The target is a DUF2591 domain-containing protein from Burkholderiaceae.

Target sequence: MRVEFVSGILLDYWVARASGIEFKTAREAALALDGQMAPCIFKTAQGTLRIAREDVISAWRPSSDWTIGGDIIGRERIGIIPAGIDWKAYATGDMDATSYGVDPLIAAMRAFVVSKFGKEVPDENIFIQGL

Starting nanobody, numbered straight along the chain rather than by an antibody scheme: QVQLVESGGGSVQAGGSLRLSCAASGVLGGIINMGWFRQAPGKQREFVAAIFLRSGDTYYADSVKGRFTITRDNAKNTMYLQMDSLKPEDTAVYYCNALKRLSDDIYLWYWGQGTQVTVSS

A model of the two together, with the target as the first chain:
């Protein structure tokens, strides 16, 4: 799956993976089965992503929520410039990366994912298994 | 906003029994589940048992299935853990917790102070 075509909840999933955040079932997250020692993301029955971090569960939408995505941009020092009607972003991680998006957050989050995993990521079945 | 107070811990010989209590007070609306975790010295805190308040469904760690029973008394806002056939490896501080929904987007765990359980050989 090419990261340049990834958007929405699937992009948000890969942003969490790029941040080293583990995916768990909603049951595991709600029961705090690992004692909440490390942050995790999970998918709700309504098809949204949540993050369980410390003693709080909240929304996980870095590609559409500037409060979430902006923290990542700042932490990772992601650069963003206009590119015609779209946006181009630059990230440095395990490798130097660029990507594009229709808005700055999408471009930045894609660049971040490419910087960790390259231009292609596995097809994850988080939307197939039991959800 | 939610206060949880554990009690009933103590020392017992292997094969013995203890009953832990977790009394909840404060603003209790929105609690989804309550449960027990335990932590032995130098070890990671681990799940023991949980109960979902609406369904009454219960879940147990494999290490305690058949020996421990979680129950709730809704009238007293109190959750119990009956611990039978205790083993030295059950020695730990036991914590109760509750997951509360504050809004559609925000959930919060509350934790008690812990109660010590010691099982001698």
């Amino acid at each position: 799956m090419r990261v340049e075509f990834v958007s929405g909840i699937l992009l948000d999933y890969w942003v969490a993976r790029a941040s080293g955040i583990e995916f768990k079932t909603a049951r595991e997250a709600a029961l705090a089965l690992d004692g909440q020692m490390a942050p995790c993301i999970f998918k709700t029955a309504q098809g949204t992503l949540r993050i369980a971090r410390e003693d709080v569960i909240s929304a996980w939408r870095p590609s559409s929520d500037w409060t979430i995505g902006g923290d990542i941009i700042g932490r990772e020092r992601i650069g963003i410039i206009p590119a015609g009607i779209d946006w181009k972003a630059y990230a440095t991680g395990d490798m130097d990366a660029t990507s594009y998006g229709v808005d700055p957050l999408i471009a930045a989050m894609r660049a971040f994912v490419v910087s960790k995993f390259g231009k292609e990521v596995p097809d994850e079945n988080i939307f197939i298994q039991g959800l | 906003q939610v206060q949880l107070v554990e009690s009933g811990g103590g020392s017992v010989q292997a094969g013995g029994s203890l009953r832990l209590s977790c009394a909840a007070s404060g603003v209790l609306g929105g609690i989804i589940n309550m449960g027990w975790f335990r932590q032995a010295p130098g070890k990671q805190r681990e799940f023991v048992a949980a109960i979902f308040l609406r369904s009454g469904d219960t879940y147990y760690a494999d290490s305690v299935k058949g020996r421990f029973t979680i129950t709730r008394d809704n009238a007293k806002n109190t959750m119990y853990l009956q611990m039978d056939s205790l083993k030295p490896e059950d020695t730990a501080v036991y914590y109760c917790n509750a997951l509360k929904r504050l809004s559609d987007d925000i959930y919060l765990w509350y934790w008690g102070q812990g109660t010590q359980v010691t099982v001698s050989s």

Every structure and binding outcome here is a computational prediction, and none has been measured.

With glycine in place of the nanobody's Phe52, is binding to the target predicted to be tighter than in the starting design? No, it comes out far weaker. Phe52 sits in CDR2, where its ring rests against Leu31 on a helix of the target. With glycine, the model cannot place the nanobody with any confidence. Glycine removes the hydrophobic side chain and also makes the backbone more flexible, and either could account for the loss. The starting design stays.

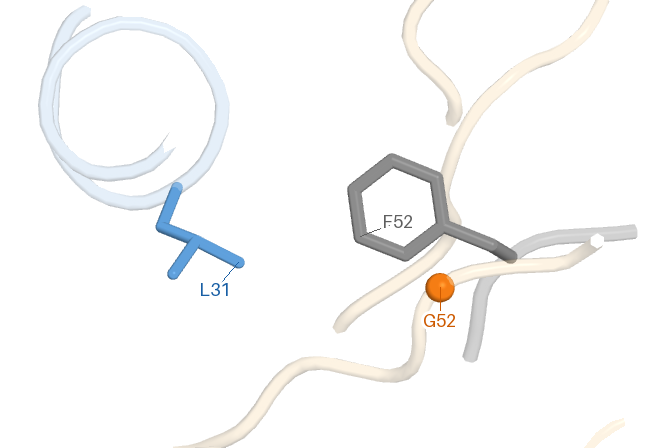
Glycine in place of Phe52 near the target's Leu31, with the old side chain in gray, the new residue in orange and the target's residues in blue, as in all the close-ups. Each close-up shows one of several predicted models, with close polar atoms joined by dashes; a bond that most other predictions lack is treated as absent in the text.

If we put serine in place of Tyr107, does the nanobody hold onto the target any differently? Yes, it is predicted to hold on far better. This CDR3 residue makes a backbone-to-backbone hydrogen bond with Ile57, on a strand of the target, and the tyrosine side chain also leans on that isoleucine. Serine gives up the side-chain contact but keeps the bond. Elsewhere, the nanobody's Arg101 comes close to the target's Arg50, an unpromising meeting of positive charges.

These contacts don't explain the gain, though a small side chain may let the loop settle more comfortably along the strand. The Ser107 variant becomes the best design so far.

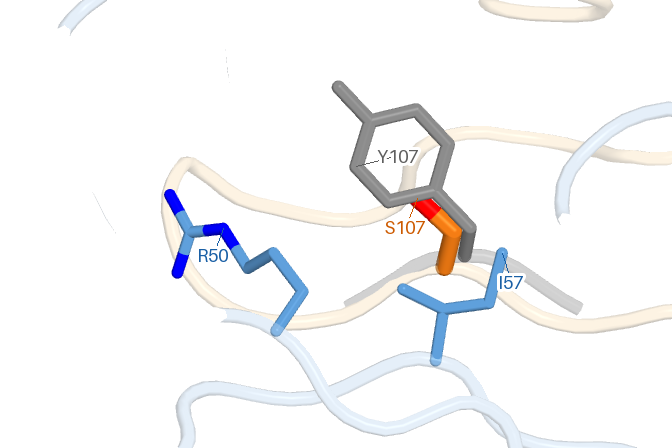
Serine in place of Tyr107, with the target's Arg50 and Ile57.

Is aspartate in place of the nanobody's Tyr59 predicted to improve on the best design so far? No, it is a long way backward. Tyr59, in CDR2, lies against Arg27 and Leu31 of the target's helix, and the aspartate variant has no reliable docked position. A negative charge might look like a good partner for arginine. But aspartate is short and prefers water, so it probably cannot replace a broad ring that covers both the arginine and the greasy leucine. Tyr59 stays.

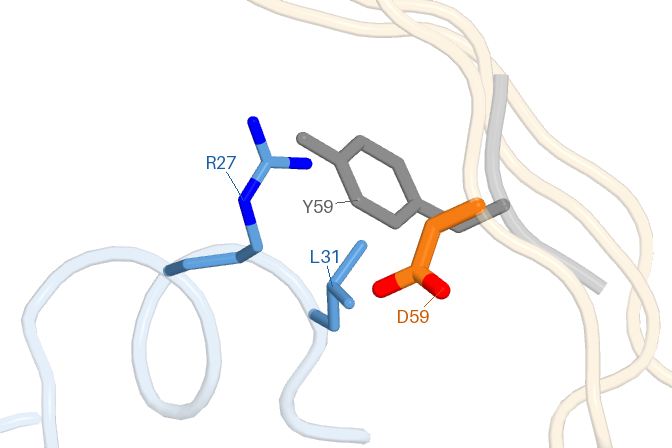
Aspartate in place of Tyr59, with the target's Arg27 and Leu31.

Does glutamate in place of the nanobody's Leu108 cost us anything in binding? Yes, a great deal of predicted binding is lost. Leu108, in CDR3, touches the target's Val56, and with glutamate the model finds no convincing complex. Next to that valine is the target's Asp55, so a plausible reason is that the swap brings one negative charge up against another. It is not carried forward.

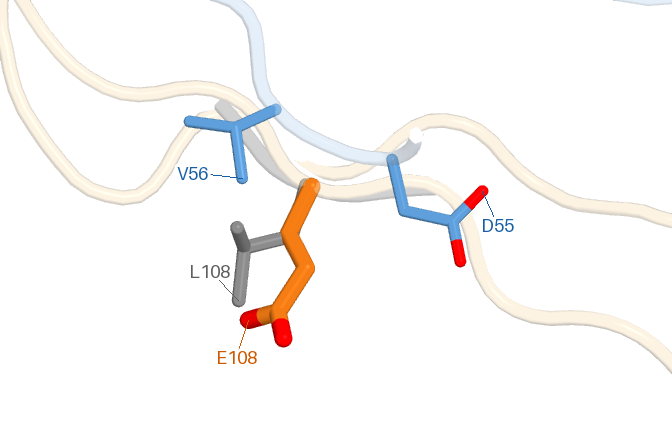
Glutamate in place of Leu108, laid onto the earlier design's pose, with the target's Asp55 and Val56.

Would tyrosine in place of the nanobody's Asp104 hurt how it sticks to the target? Yes, it is predicted to hurt badly. This CDR3 position has a backbone hydrogen bond with the target's Arg50 both before and after the swap, but the nanobody shifts on the target. The surviving bond tells us little about why binding suffers. Perhaps the bulky ring is hard to fit, or aspartate's negative charge is useful near the arginine. We keep Asp104.

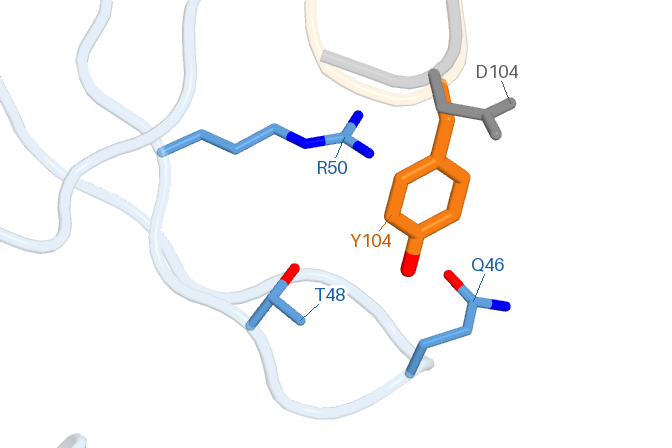
Tyrosine in place of Asp104, with the target's Gln46, Thr48 and Arg50.

With valine in place of the nanobody's Ser107, is binding tightened or loosened? Greatly loosened, going by the prediction. Serine supports the backbone hydrogen bond to the target's Ile57, while the valine variant cannot be docked with confidence. Valine usually suits extended backbones and might seem a natural neighbor for isoleucine. However, it branches close to the backbone and lacks serine's hydroxyl, so it may crowd the site or give up a useful polar group. Ser107 remains.

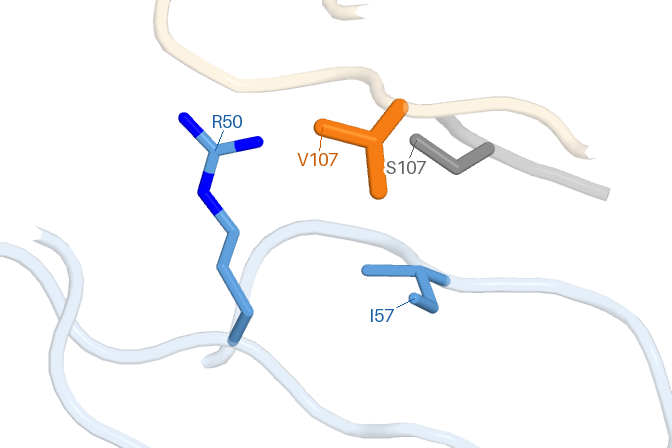
Valine in place of Ser107, with the target's Arg50 and Ile57.

With arginine in place of Leu108, is the nanobody predicted to bind more tightly than the best design so far? Yes, it binds more tightly in the model. Where leucine sits against the target's Val56, arginine only grazes Val56 and Asp55. The nanobody's neighboring Trp109 also changes partners, leaving the target's Leu31 and settling against its Ala52 and Ile57.

Leucine's hydrophobic contact is evidently dispensable. Since glutamate does so poorly here, a reasonable inference is that positive charge suits the surroundings of Asp55, although no salt bridge is modelled. The reseated tryptophan may help too. Arg108 joins Ser107 in the best design so far.

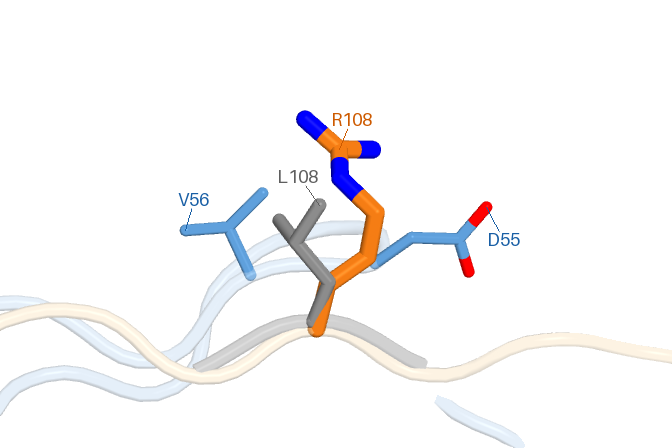
Arginine in place of Leu108, with the target's Asp55 and Val56.

If we swap in valine in place of the nanobody's Phe52, does its hold on the target change? Yes, the predicted hold is better. Valine only brushes the target's Leu31, which the phenylalanine ring presses against, but the nanobody's Asn33 and Ala50 now close in on that leucine. The nanobody's Arg101 is also no longer near the target's Arg50, which removes a likely repulsion.

A smaller side chain seems to let its neighbors approach the helix. The earlier result with glycine suggests a limit to this trimming, with some side chain still needed to fill space or steady the loop. Val52 is carried forward alongside Ser107 and Arg108.

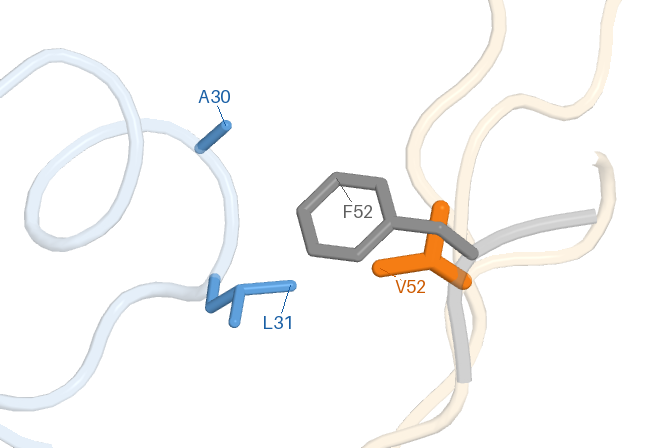
Valine in place of Phe52, with the target's Ala30 and Leu31.

Would serine in place of the nanobody's Asp105 count as an improvement? No, the two are predicted to be roughly equal. Either residue at this CDR3 position makes only glancing contact with the target's Arg50, Ile57, Ser58 and Ala59. The position appears to lie at the rim of the interface, where the negative charge adds little even with an arginine nearby. The best design so far keeps Asp105.

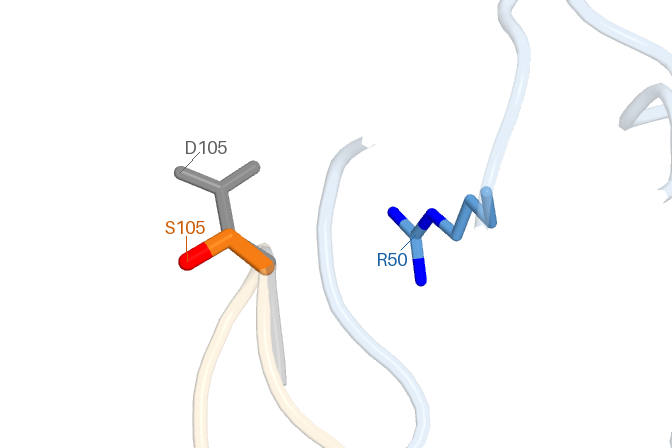
Serine in place of Asp105, with the target's Arg50.

Is there a cost to putting tryptophan in place of the nanobody's Asn33? Yes, and the predicted loss of binding is large. Asn33, in CDR1, hydrogen-bonds to the backbone of the target's Ala30 and nestles against Leu31. With tryptophan, no dependable binding arrangement emerges. Asparagine's compact amide is well suited to reaching a backbone group, whereas the large, rigid indole probably cannot make the same bond or fit so close to the helix. Asn33 stays.

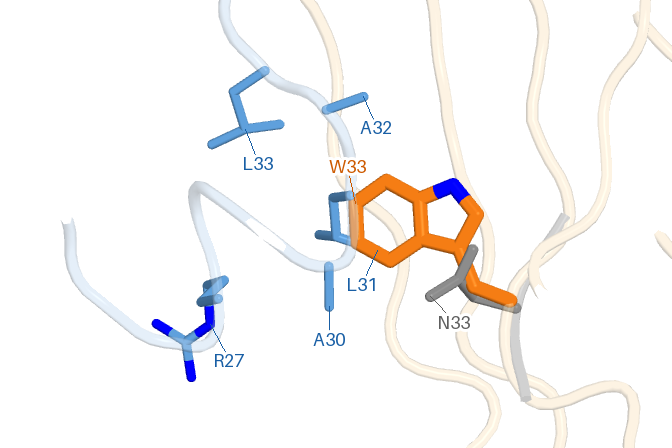
Tryptophan in place of Asn33, laid onto the earlier design's pose, with the target's Arg27, Ala30, Leu31, Ala32 and Leu33.

Would glutamine in place of the nanobody's Leu99 hurt its grip on the target? Yes, the expected damage is severe. Leu99, in CDR3, touches both Ala30 on the target's helix and Ile57 on its strand, and the glutamine variant leaves the model unsure where the nanobody sits. Glutamine is not far from leucine in size, but its amide wants hydrogen-bond partners that these nonpolar side chains cannot offer. That mismatch is a likely cause, and the swap is dropped.

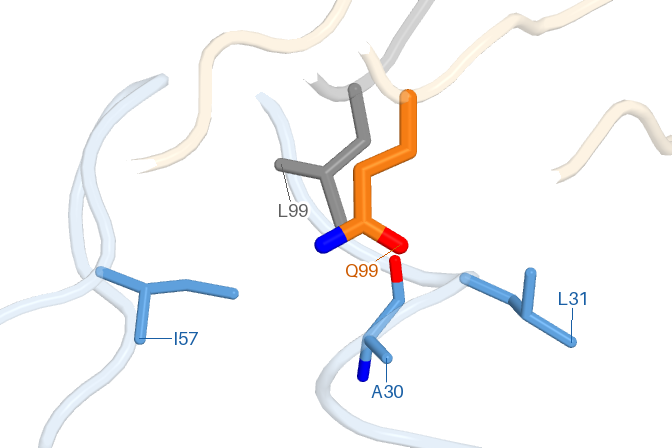
Glutamine in place of Leu99, with the target's Ala30, Leu31 and Ile57.

Does isoleucine in place of the nanobody's Leu99 tighten or loosen binding? It loosens it sharply, by the look of the prediction. Leucine's fit against the target's Ala30 and Ile57 gives way to a complex that cannot be modelled confidently. The two residues share their size and hydrophobic character, but isoleucine branches one carbon nearer the backbone. So being greasy is apparently not enough here, and shape seems to matter as well. We keep the leucine.

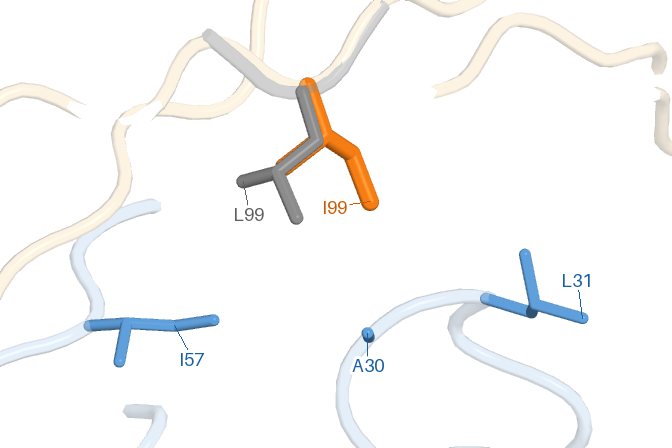
Isoleucine in place of Leu99, laid onto the earlier design's pose, with the target's Ala30, Leu31 and Ile57.

With tyrosine in place of Leu99, does the nanobody bind more tightly than the best design so far? No, predicted binding is much weaker. Again, no trustworthy arrangement replaces the one in which leucine meets the target's Ala30 and Ile57. A long, flat ring with a polar tip may simply not fit between them. Together with glutamine and isoleucine, this points to a snug nonpolar space that matches leucine closely, and Leu99 is retained.

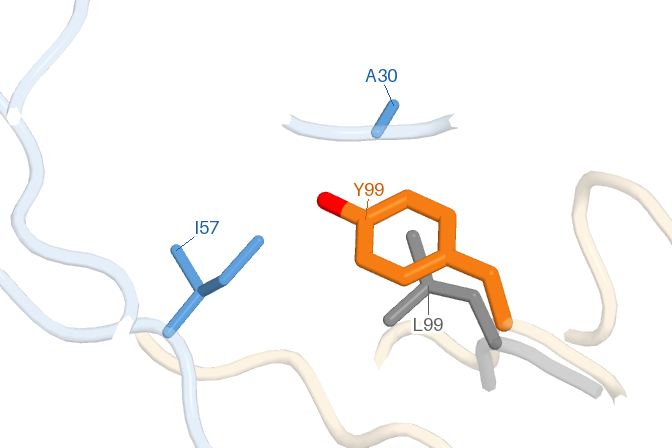
Tyrosine in place of Leu99, with the target's Ala30 and Ile57.

If we put proline in place of Ser107, does the nanobody hold on any differently? Yes, it is predicted to lose much of its hold. Serine's backbone pairs with that of the target's Ile57, whereas the proline variant finds no secure position. Proline has no backbone NH to donate, and its ring restricts the shapes a chain can take. Either feature could disrupt pairing with a strand. The swap is set aside.

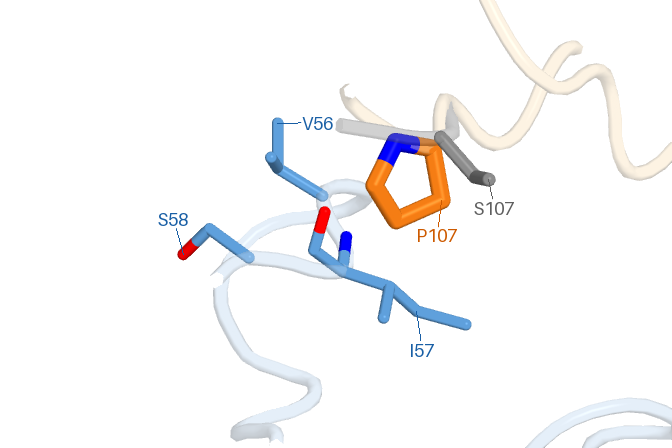
Proline in place of Ser107, laid onto the earlier design's pose, with the target's Val56, Ile57 and Ser58.

Is glycine in place of the nanobody's Ser107 predicted to be an improvement on the best design so far? No, it falls far behind. The backbone hydrogen bond with the target's Ile57 is present with either residue, so the contacts leave the drop unexplained. Glycine may make the loop too flexible, or serine's hydroxyl may help in a way that isn't apparent. Either way, smaller is not automatically better, and Ser107 stays.

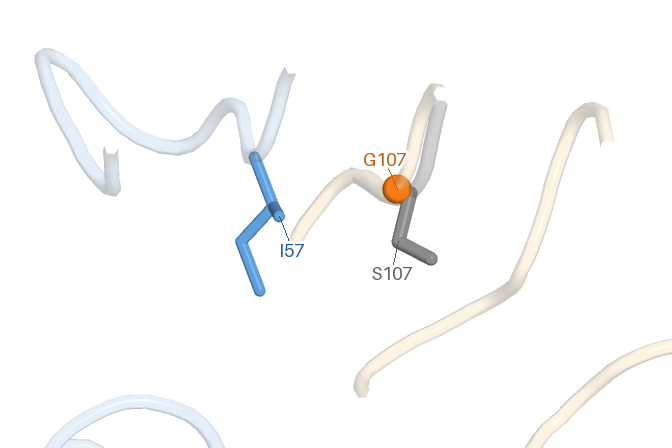
Glycine in place of Ser107, with the target's Ile57.

The best design overall has valine in place of Phe52, serine in place of Tyr107 and arginine in place of Leu108. It is predicted to bind far better than the starting nanobody, and its interface is modelled with confidence.

Final sequence: QVQLVESGGGSVQAGGSLRLSCAASGVLGGIINMGWFRQAPGKQREFVAAIVLRSGDTYYADSVKGRFTITRDNAKNTMYLQMDSLKPEDTAVYYCNALKRLSDDISRWYWGQGTQVTVSS

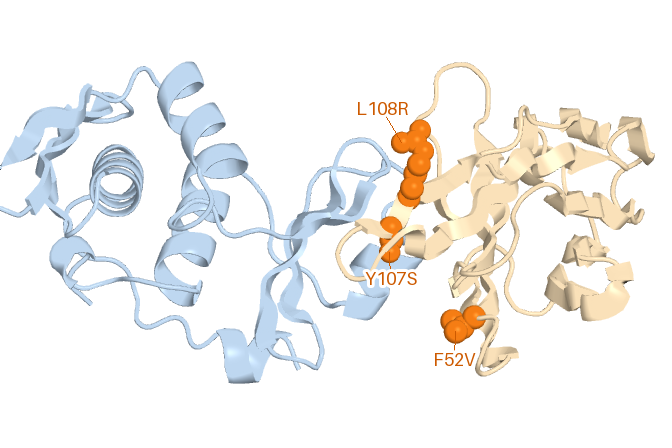
The whole final complex, with the target in pale blue, the nanobody in pale orange and the side chains that differ from the start as orange spheres.

What does this target want from a binder? At its helix, the predictions favor a close fit around Ala30 and Leu31. On the nanobody, that means the compact amide of Asn33, the aromatic ring of Tyr59 and a modest hydrophobic side chain at position 52, where valine does best of those tried. Leucine is favored at position 99, spanning the target's Ala30 and Ile57.

Along the target's strand, the predictions favor a CDR3 that pairs backbone to backbone, with small, polar Ser107 opposite the target's Ile57 and positively charged Arg108 near its Asp55. Aspartate is preferred to tyrosine at position 104, while position 105 accepts aspartate or serine.

Other nanobody residues carry the modelled interface but were never swapped, so their preferences are untested. Trp109 lies against the target's Ala30, Met37, Ala52, Asp55 and Ile57, and shares a backbone hydrogen bond with Asp55. In the framework, Phe37, Gln44, Arg45, Phe47 and Trp111 meet the target's loop from Ala32 to Met37, and Trp111 also hydrogen-bonds to the target's Asp55.

On the nanobody, the predictions argue against acidic residues at 59 and 108, bulky rings at 33, 99, 104 and 107, and glycine at 52 or 107. They also disfavor valine or proline at 107, and glutamine or even the closely related isoleucine at 99.